User: The target is a Sel1 repeat-containing protein from Flavobacteriales, possibly a single domain of it: MINKNYWLLFLVLFCSCKNNKKNIKTNNDTVKAQSQSNILDSAKTITNSPSTSDYKLLSKKALNGNEDAYDELFYIFMDSNKMERTDSLMIYAKVMAEKFNYKKAYLDYFKALCEKYDIEANYPYYNIVDISKMPEDSKKAATKWLNKMLEKKIITKEQFDSIKK

The starting binder is an antibody Fv: VH: QVQLKQSGPGLVQPSQSLSITCTVSGFSLTEYGVHWVRQSPGKGLEWLGVISSDGSTKYNTPFTSRLSINKDNSKSQVFFKMNSLQSNDTAIYYCARSLASGISYLDYWGQGTLVTVSA VL: DILLTQSPVILSVSPGERVSFSCRASQSAKNKLHWYQQRTNGSPRLLIKYTKKLEDGIPSRFSGSGSGTDFTLSINSVESEDIADYYCQQGSGSSLTFGAGTKLELK

Co-folded model of the target and the binder:
């Protein structure tokens, strides 16, 4: 699945048949006077961001169960926008949790799901979590996930019961 | 079994160049990055630069004008070259492995190469 | 970019004691703070990654904690093989930086 942090790359692919100003301007959509210095500064400051090839390699390794690659992606997503911290992370966390039994990924998935719906979740304080505010379909999915976490002893019965549903 | 083996110790005269080969085994240079770090009494552990899995390089700012890192993926070798050595470049030089995620932690280290720059 | 300050310079403890190593960052390293052990004449050895994740093969007596700017490495019962220098390293800034190290010695 295409990562939303690469939205500009995805848009370039969709617009490639136009052979338009996006191909010519590469870095800058619509910002008129914010100018060459911002573009140059942006190019200089991307020293700690993963390259596209590094990102692809981490993604492949995480989807095949590599916990260290997943953890690196986790920290990359946490430094990004809400879509990355929630929807993007949840894709990898679900695989790592369900296919590879990575305990951390179960917790990461639930915390990301809470953030998606603006619900505070700050481990280990389970009693502050209130999923009753989720839409019904999402609340059912969250409850199912919590039951998996209880079954796998990732959370205790006390912790599970303290979450307002 | 992951290993990084470095070419042996060197005595270098002032203003000359240093070359170290890091030969790796148990992993592919196309899937991991290799960093260079030196250790000296005056400055401790000092990061010098990295060659990423895709062959791109990044150097620590003080070294950009005199450091070159290259590799040969088919020979599993990484080549470190630093020019214009002075006495304060006396250190143990290490190669070390990272995941291909830019700058991160270093999970396996070479044995180190002691480099002495004569006075 | 990110300066790491380790304290103390030397820790002297008896076998079996709990010991803690401090690493303070000049600005947030978030969770990208890692710990290494270096025995005399040895290369650095990764102990802990991402603040608290123990590297495979490292004894469980080692642990890490902290976040942001304040980080701690702990050994809950020091053994003689733990005599070494210990370094923190950050991977959050534009370059890797290391602390100056803390020497662990036994009384």
């Amino acid at each position: 699945m295409i990562n939303k942090n690469y939205w500009l790359l995805f848009l370039v692919l969709f617009c490639s048949c136009k052979n338009n100003k996006k191909n010519i301007k590469t870095n800058n959509d619509t910002v008129k006077a914010q100018s060459q210095s911002n573009i140059l500064d942006s190019a200089k400051t991307i020293t700690n961001s993963p390259s596209t090839s590094d990102y692809k390699l981490l993604s492949k390794k995480a989807l095949n169960g590599n916990e260290d690659a997943y953890d690196e992606l986790f920290y990359i997503f946490m430094d990004s926008n809400k879509m990355e911290r929630t929807d993007s992370l949840m894709i990898y966390a679900k695989v790592m949790a369900e296919k590879f039994n990575y305990k951390k990924a179960y917790l990461d998935y639930f915390k990301a799901l809470c953030e998606k719906y603006d619900i505070e979740a700050n481990y280990p304080y389970y009693n502050i979590v209130d999923i009753s505010k989720m839409p019904e379909d999402s609340k059912k999915a969250a409850t199912k996930w919590l039951n998996k976490m209880l079954e796998k002893k990732i959370i205790t019965k006390e912790q599970f019961d303290s979450i307002k549903k | 079994q992951v290993q990084l083996k470095q070419s042996g110790p060197g005595l270098v005269q002032p203003s000359q160049s240093l070359s170290i080969t890091c030969t790796v085994s148990g992993f592919s240079l196309t899937e991991y990055g290799v960093h260079w770090v030196r250790q000296s009494p005056g400055k401790g552990l000092e990061w010098l630069g990295v060659i990423s899995s895709d062959g791109s390089t990044k150097y620590n700012t003080p070294f950009t004008s005199r450091l070159s890192i290259n590799k040969d993926n088919s020979k599993s070798q990484v080549f470190f070259k630093m020019n214009s050595l002075q006495s304060n470049d006396t250190a143990i030089y290490y190669c070390a492995r990272s995941l291909a995620s830019g700058i991160s932690y270093l999970d396996y280290w070479g044995q180190g190469t002691l480099v002495t720059v004569s006075a | 970019d990110i300066l790491l300050t380790q304290s103390p310079v030397i820790l002297s403890v008896s076998p079996g004691e709990r010991v803690s190593f401090s690493c303070r960052a000049s600005q947030s390293a978030k969770n990208k703070l890692h710990w290494y052990q270096q025995r005399t004449n040895g290369s650095p050895r990764l102990l802990i990654k991402y603040t608290k994740k123990l590297e495979d093969g490292i004894p469980s007596r080692f642990s890490g904690s902290g976040s942001g700017t304040d980080f701690t490495l702990s050994i809950n019962s020091v053994e003689s093989e733990d005599i070494a220098d210990y370094y923190c390293q950050q991977g959050s800034g534009s370059s890797l930086t290391f602390g100056a190290g803390t020497k662990l010695e036994l009384k």

Where does it sit?

Advisor: Mainly on a helical surface that includes target D54, L57, L58, K61, D68, D71, E72, Y75 and D79. VH lies toward D54 and K61, VL toward D71 and Y75. Every structure here, and every verdict on binding, is computed rather than measured. Numbering is sequential along each chain; binder residues carry VH or VL, and the others are the target's.

User: Is binding enhanced by VH Y32R with VL K32I?

Advisor: No, it is predicted to be greatly diminished. VH Y32 in CDR-H1 originally grazes target K61, and VL K32 in CDR-L1 rests against Y75. The candidate yields no reliable pose, so there are no new contacts to explain the loss or assign it to either substitution. The starting Fv remains the working design.

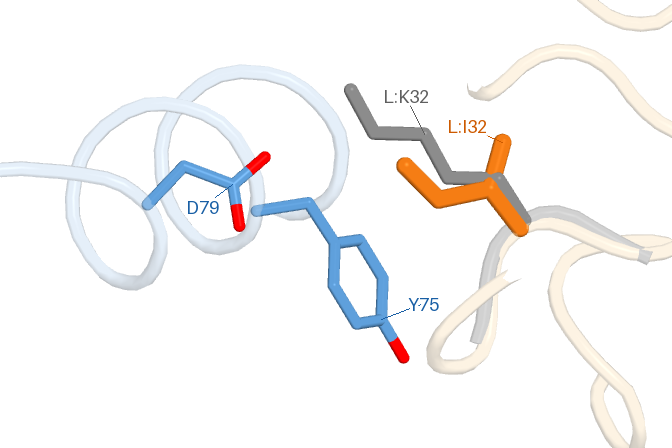
VL K32I laid onto the earlier pose near target Y75 and D79, with the old side chain gray, the new one orange and target residues blue. Each close-up shows one of several predicted models, with close polar atoms joined by dashes; only those that persist from model to model count as bonds in the text.

User: Consider VH A100V, S101A and I103S. Do they raise, lower or preserve binding?

Advisor: They raise predicted binding, and this becomes the working design. In CDR-H3, VH A100 meets only target D54, whereas valine also reaches L57 and L58, a plausible hydrophobic gain. VH A101 turns a glancing contact with D54 into a backbone hydrogen bond, and VH 103 moves from brushing N48 to brushing E72. The pose shifts, and the VH L99 backbone bonds to K61. No single substitution can take the credit.

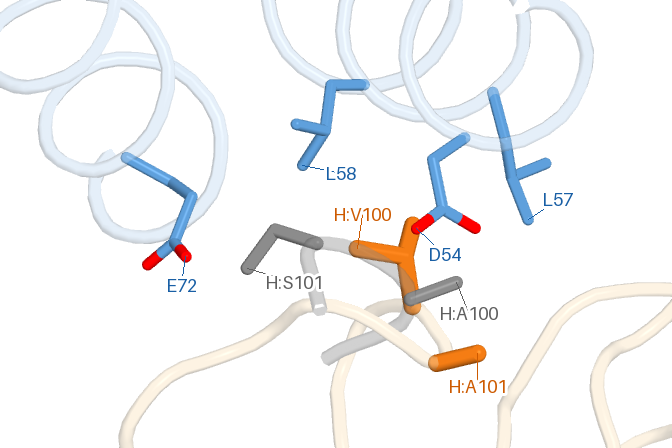
VH A100V and S101A with target D54, L57, L58 and E72.

User: Do VH D54N and VL S92D make a better or a worse binder?

Advisor: Neither; it stays comparable in the predictions, and the working design stands. In CDR-H2, VH D54 nestles against target S53 and hydrogen-bonds to it, while asparagine only skims it. VL 92 in CDR-L3 hardly reaches N48 either way. A new salt bridge from VL K32 to D79 may offset the lost bond.

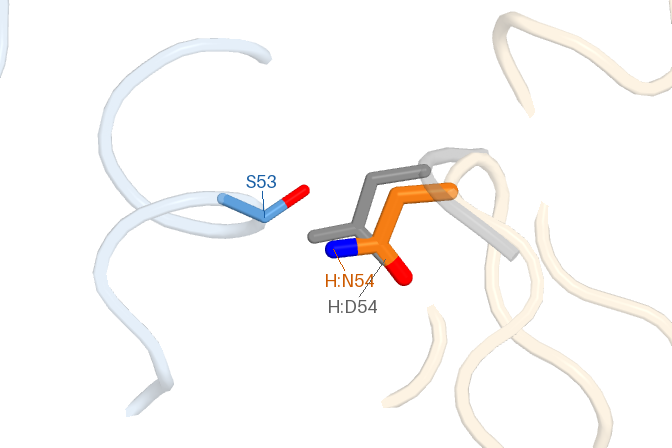
VH D54N beside target S53.

User: What's the verdict on VH S103K?

Advisor: Unfavourable, with weaker predicted binding, so serine stays. Serine sits at the edge of target E72, but lysine lies against N48 instead of pairing with that acid. Salt bridges form from VH E31 to K61 and VL K32 to D79, yet the backbone bonds from VH E31 and L99 to K61 go, as does the contact of VH V100 with L57. The long side chain seems to unseat CDR-H3.

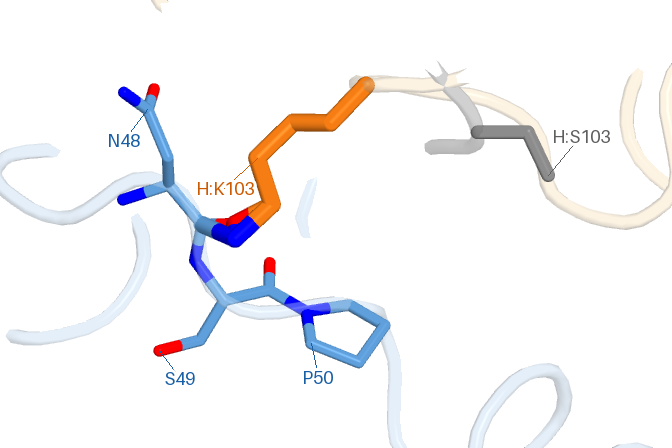
VH S103K near target N48, S49 and P50, with the old binder laid onto the new pose.

User: What happens to binding with VL K53M?

Advisor: It likely goes up, and the substitution joins the working design. This CDR-L2 lysine forms salt bridges with target E67, D68 and D71 and a hydrogen bond to Y102. Methionine gives those up to lie against D71 and K104. VH S103 gains a hydrogen bond to E72, while VL Y50 loses its own and VH D54 eases off S53. Exposed salt bridges often earn little after shedding water, and a neutral chain may better suit a spot beside positive K104.

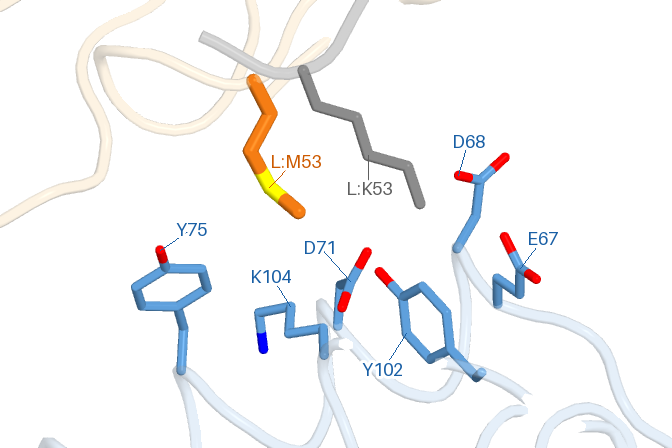
VL K53M among target E67, D68, D71, Y75, Y102 and K104.

User: Do VH Y32W and A101R confer improved recognition of the target?

Advisor: No, predicted recognition worsens sharply, and both are dropped. Like tyrosine, VH W32 scarcely meets target K61. VH R101 loses alanine's backbone bond to D54 and merely brushes it and S49. The pose shifts: VH E31 and L99 trade their backbone bonds to K61 for side-chain contacts, and VH L99 leaves D68. Added bulk may be responsible, at either position.

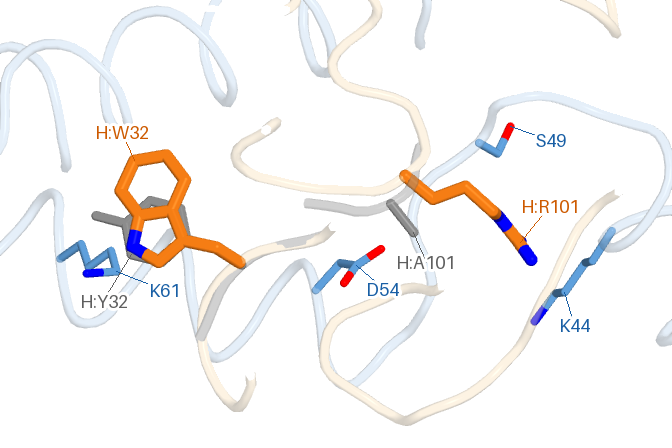
VH A101R and Y32W near target K44, S49, D54 and K61, with the old binder laid onto the new pose.

User: Is binding enhanced by VL Y50I?

Advisor: No, the model has it diminished, so tyrosine stays. Both side chains at this CDR-L2 position lean on target Y75, but with isoleucine the pose shifts and VL M53 loses K104. A flat aromatic ring probably seats this loop better than a branched aliphatic group.

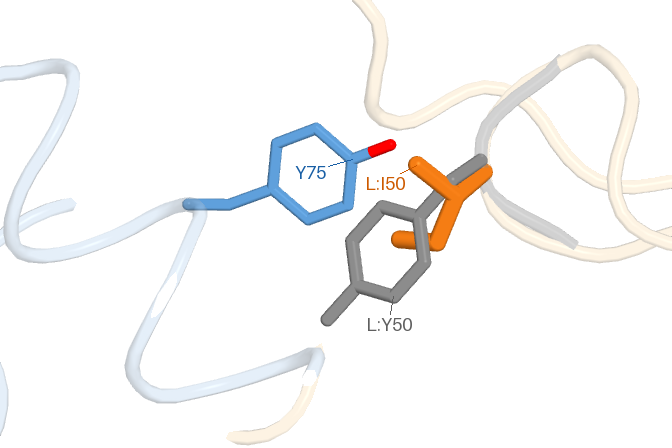
VL Y50I at target Y75, with the old binder laid onto the new pose.

User: Consider VL K30L. Does it raise, lower or preserve binding?

Advisor: It is expected to preserve it, and the working design is unchanged. The CDR-L1 lysine lies along target D79 and forms a salt bridge, while leucine only grazes it. That ion pair apparently contributes little.

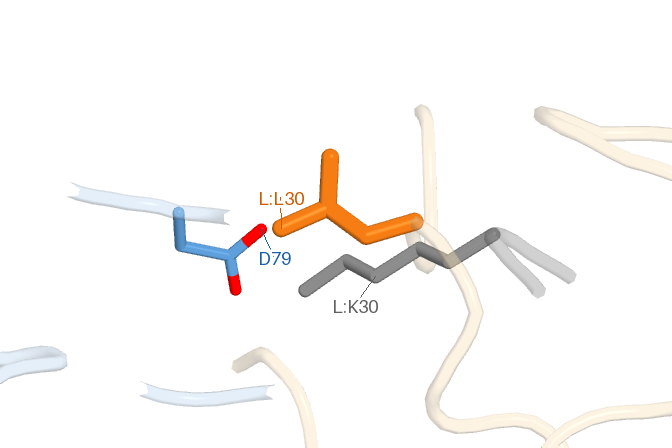
VL K30L beside target D79.

User: Do VH D54N and VL G93L give a better binder or a worse one?

Advisor: Neither, by prediction, and they are not kept. This time VH N54 retains the hydrogen bond to target S53, so that bond does not need a charge. In a shifted pose, VL 93 in CDR-L3 swaps a faint contact with N48 for one with T47, leaving leucine little to bury itself against.

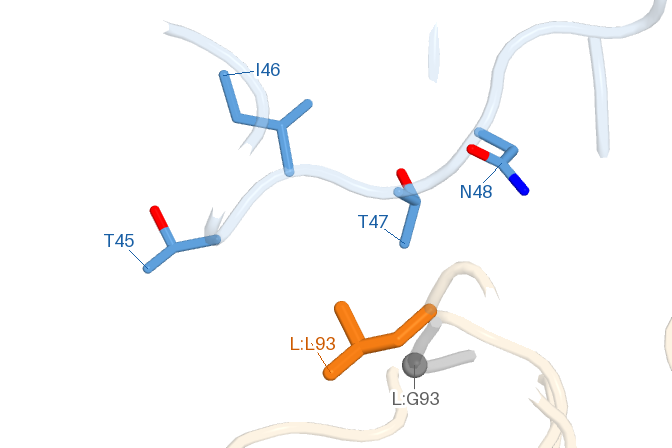
VL G93L near target T45, I46, T47 and N48.

User: What's the verdict on VH L99Y?

Advisor: Strongly unfavourable, with much weaker computed binding, so leucine stays. It sits against target D68 and E72, its backbone bonded to K61. Tyrosine instead meets L58, K61 and A69 and hydrogen-bonds to N66. The pose shifts, and despite new polar contacts elsewhere, VH V100 loses L57, VL M53 loses K104 and VH E31 loses its backbone bond to K61. The ring seems to find room at the expense of the surrounding fit.

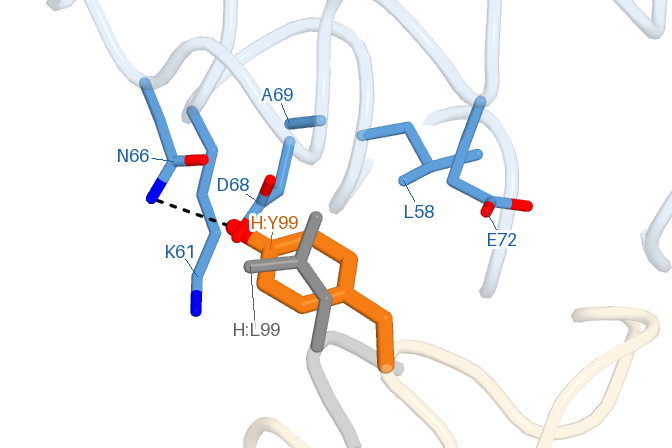
VH L99Y among target L58, K61, N66, D68, A69 and E72.

User: What happens to binding with VH G33A and VL K32Y?

Advisor: It likely goes up, and both enter the working design. VL K32 offers a salt bridge to target D79, whereas tyrosine rests against Y75 and D79 and hydrogen-bonds to D79 and the Y75 backbone. The pose shifts, costing the VH L99 backbone bond to K61. A ring with a hydroxyl suits this aromatic and acidic patch, but VH 33 in CDR-H1, which has no lasting contact either way, could contribute by shaping its loop.

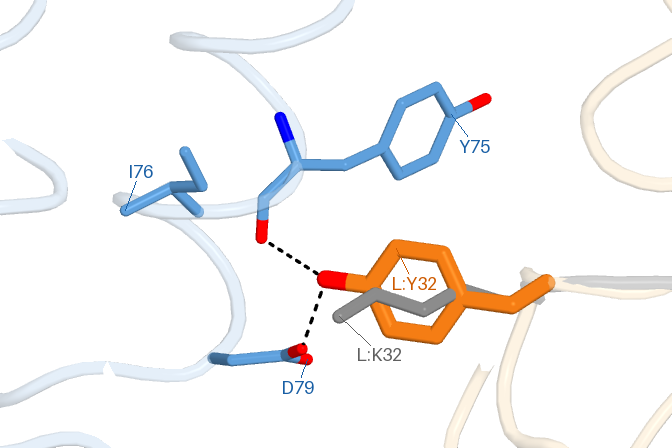
VL K32Y with target Y75, I76 and D79, with the old binder laid onto the new pose.

User: Does VH S52R confer improved recognition?

Advisor: No, modelled recognition is far worse, and serine stays. This CDR-H2 serine just reaches target D54, but arginine finds no stable partner, even in that acid. The pose shifts and VH L99 picks up A69. Arginine may be too large here, though the contacts do not explain so big a loss.

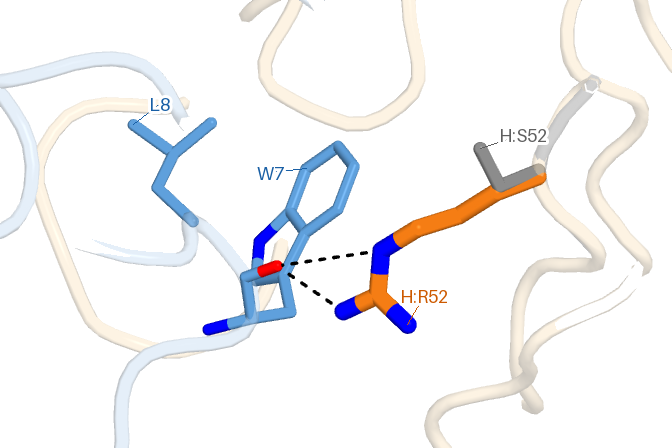
VH S52R near target W7 and L8, with the old binder laid onto the new pose.

User: Is binding enhanced by VL M53R with VL G91W?

Advisor: No, it is predicted to be diminished, and neither is kept. VL R53 forms a salt bridge with target D71 and a hydrogen bond to Y102, but puts positive charge against K104, where methionine is neutral. In CDR-L3, VL W91 meets N48, glycine having no steady partner, and the pose shifts. Repulsion would fit the earlier preference for methionine over lysine, but tryptophan may share the blame.

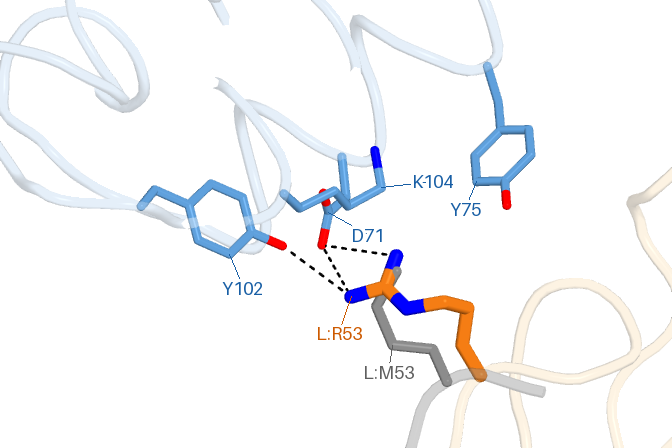
VL M53R with target D71, Y75, Y102 and K104.

User: Consider VL G91D and S92A. Do they raise, lower or preserve binding?

Advisor: They lower predicted binding greatly and are discarded. Neither position holds the target beforehand, and afterwards only VL A92 brushes N48. The damage appears across the shifted interface: VH V100 loses L57, and the backbone bonds from VH A101 to D54 and VH E31 to K61 break, despite new side-chain contacts with K61. CDR-L3 may support the heavy-chain loops indirectly.

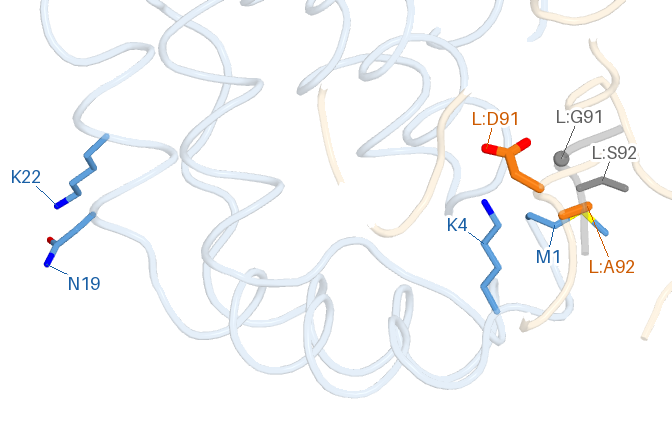
VL S92A and G91D with target M1, K4, N19 and K22.

User: Do VL K30I and G91N make a better or a worse binder?

Advisor: A worse one, as modelled, so the working design stands. VL I30 loses lysine's slight contact with target D79, and VL N91 gains a marginal one with N48. As the pose shifts, VL N31 leaves Y75, while VL M53 reaches it and VH L99 reaches A69. Since leucine was tolerated at VL 30, suspicion falls on replacing the glycine, though that is never tested alone.

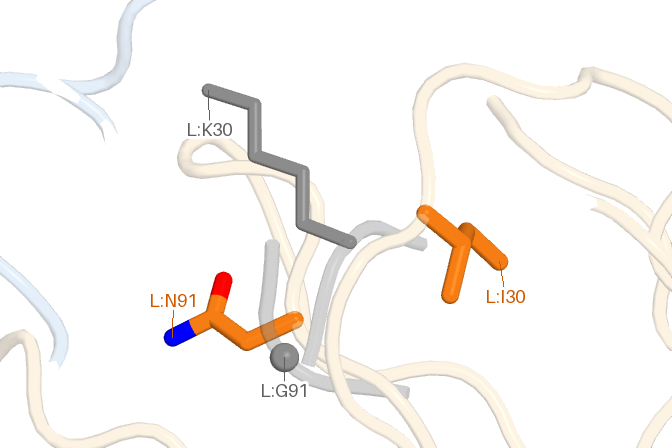
VL K30I and G91N, with the old binder laid onto the new pose and no target residue close enough to draw.

User: What's the verdict on VH L99P with VL S94H and S95Q?

Advisor: Very unfavourable, with far weaker predicted binding, and none is kept. VH L99 now lies against target L58 and D68, whereas proline meets E72 in a different pose altogether. Of the previously unengaged CDR-L3 positions, VL H94 skims I46 and T47, and VL Q95 stays free. Proline may distort CDR-H3, but its effect is not isolated.

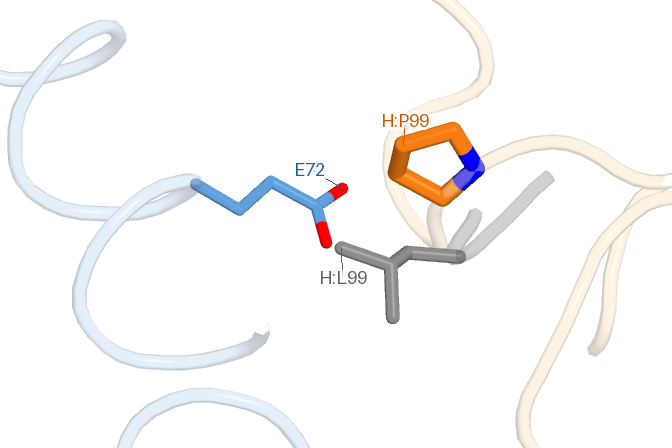
VH L99P near target E72, with the old binder laid onto the new pose.

User: Which design is best overall?

Advisor: The one carrying VH G33A, A100V, S101A and I103S with VL K32Y and K53M. It is predicted to bind far better than the start, through a confidently modelled interface: VH: QVQLKQSGPGLVQPSQSLSITCTVSGFSLTEYAVHWVRQSPGKGLEWLGVISSDGSTKYNTPFTSRLSINKDNSKSQVFFKMNSLQSNDTAIYYCARSLVAGSSYLDYWGQGTLVTVSA VL: DILLTQSPVILSVSPGERVSFSCRASQSAKNYLHWYQQRTNGSPRLLIKYTKMLEDGIPSRFSGSGSGTDFTLSINSVESEDIADYYCQQGSGSSLTFGAGTKLELK

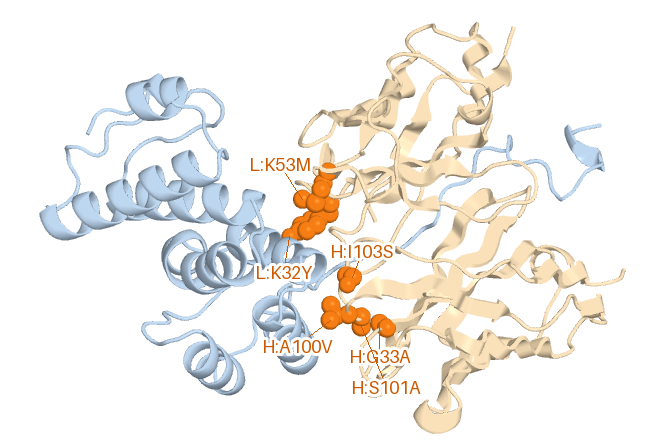
The whole final complex, target pale blue and binder pale orange, with side chains that differ from the start as orange spheres.

User: What does this target want from a binder?

Advisor: The predictions favor a compact CDR-H3: leucine at VH 99 and valine at VH 100 over target L57, L58 and D68, small residues at VH 101 and 102 with backbones bonded to D54, and serine at VH 103 for E72. The VH E31 backbone holds K61. On VL, they favor tyrosines at 32 and 50 around Y75, the former also bonding to D79, and neutral methionine at 53 between D71 and K104. VL K30 and VH D54 tolerate the neutral replacements leucine and asparagine.

They disfavor long basic side chains at VH 52 and 103, despite the nearby acids, and tyrosine at VH 99. Less certainly, since these changes come in combinations, they argue against replacing VH Y32 or VL G91, or placing arginine at VH 101 or proline at VH 99.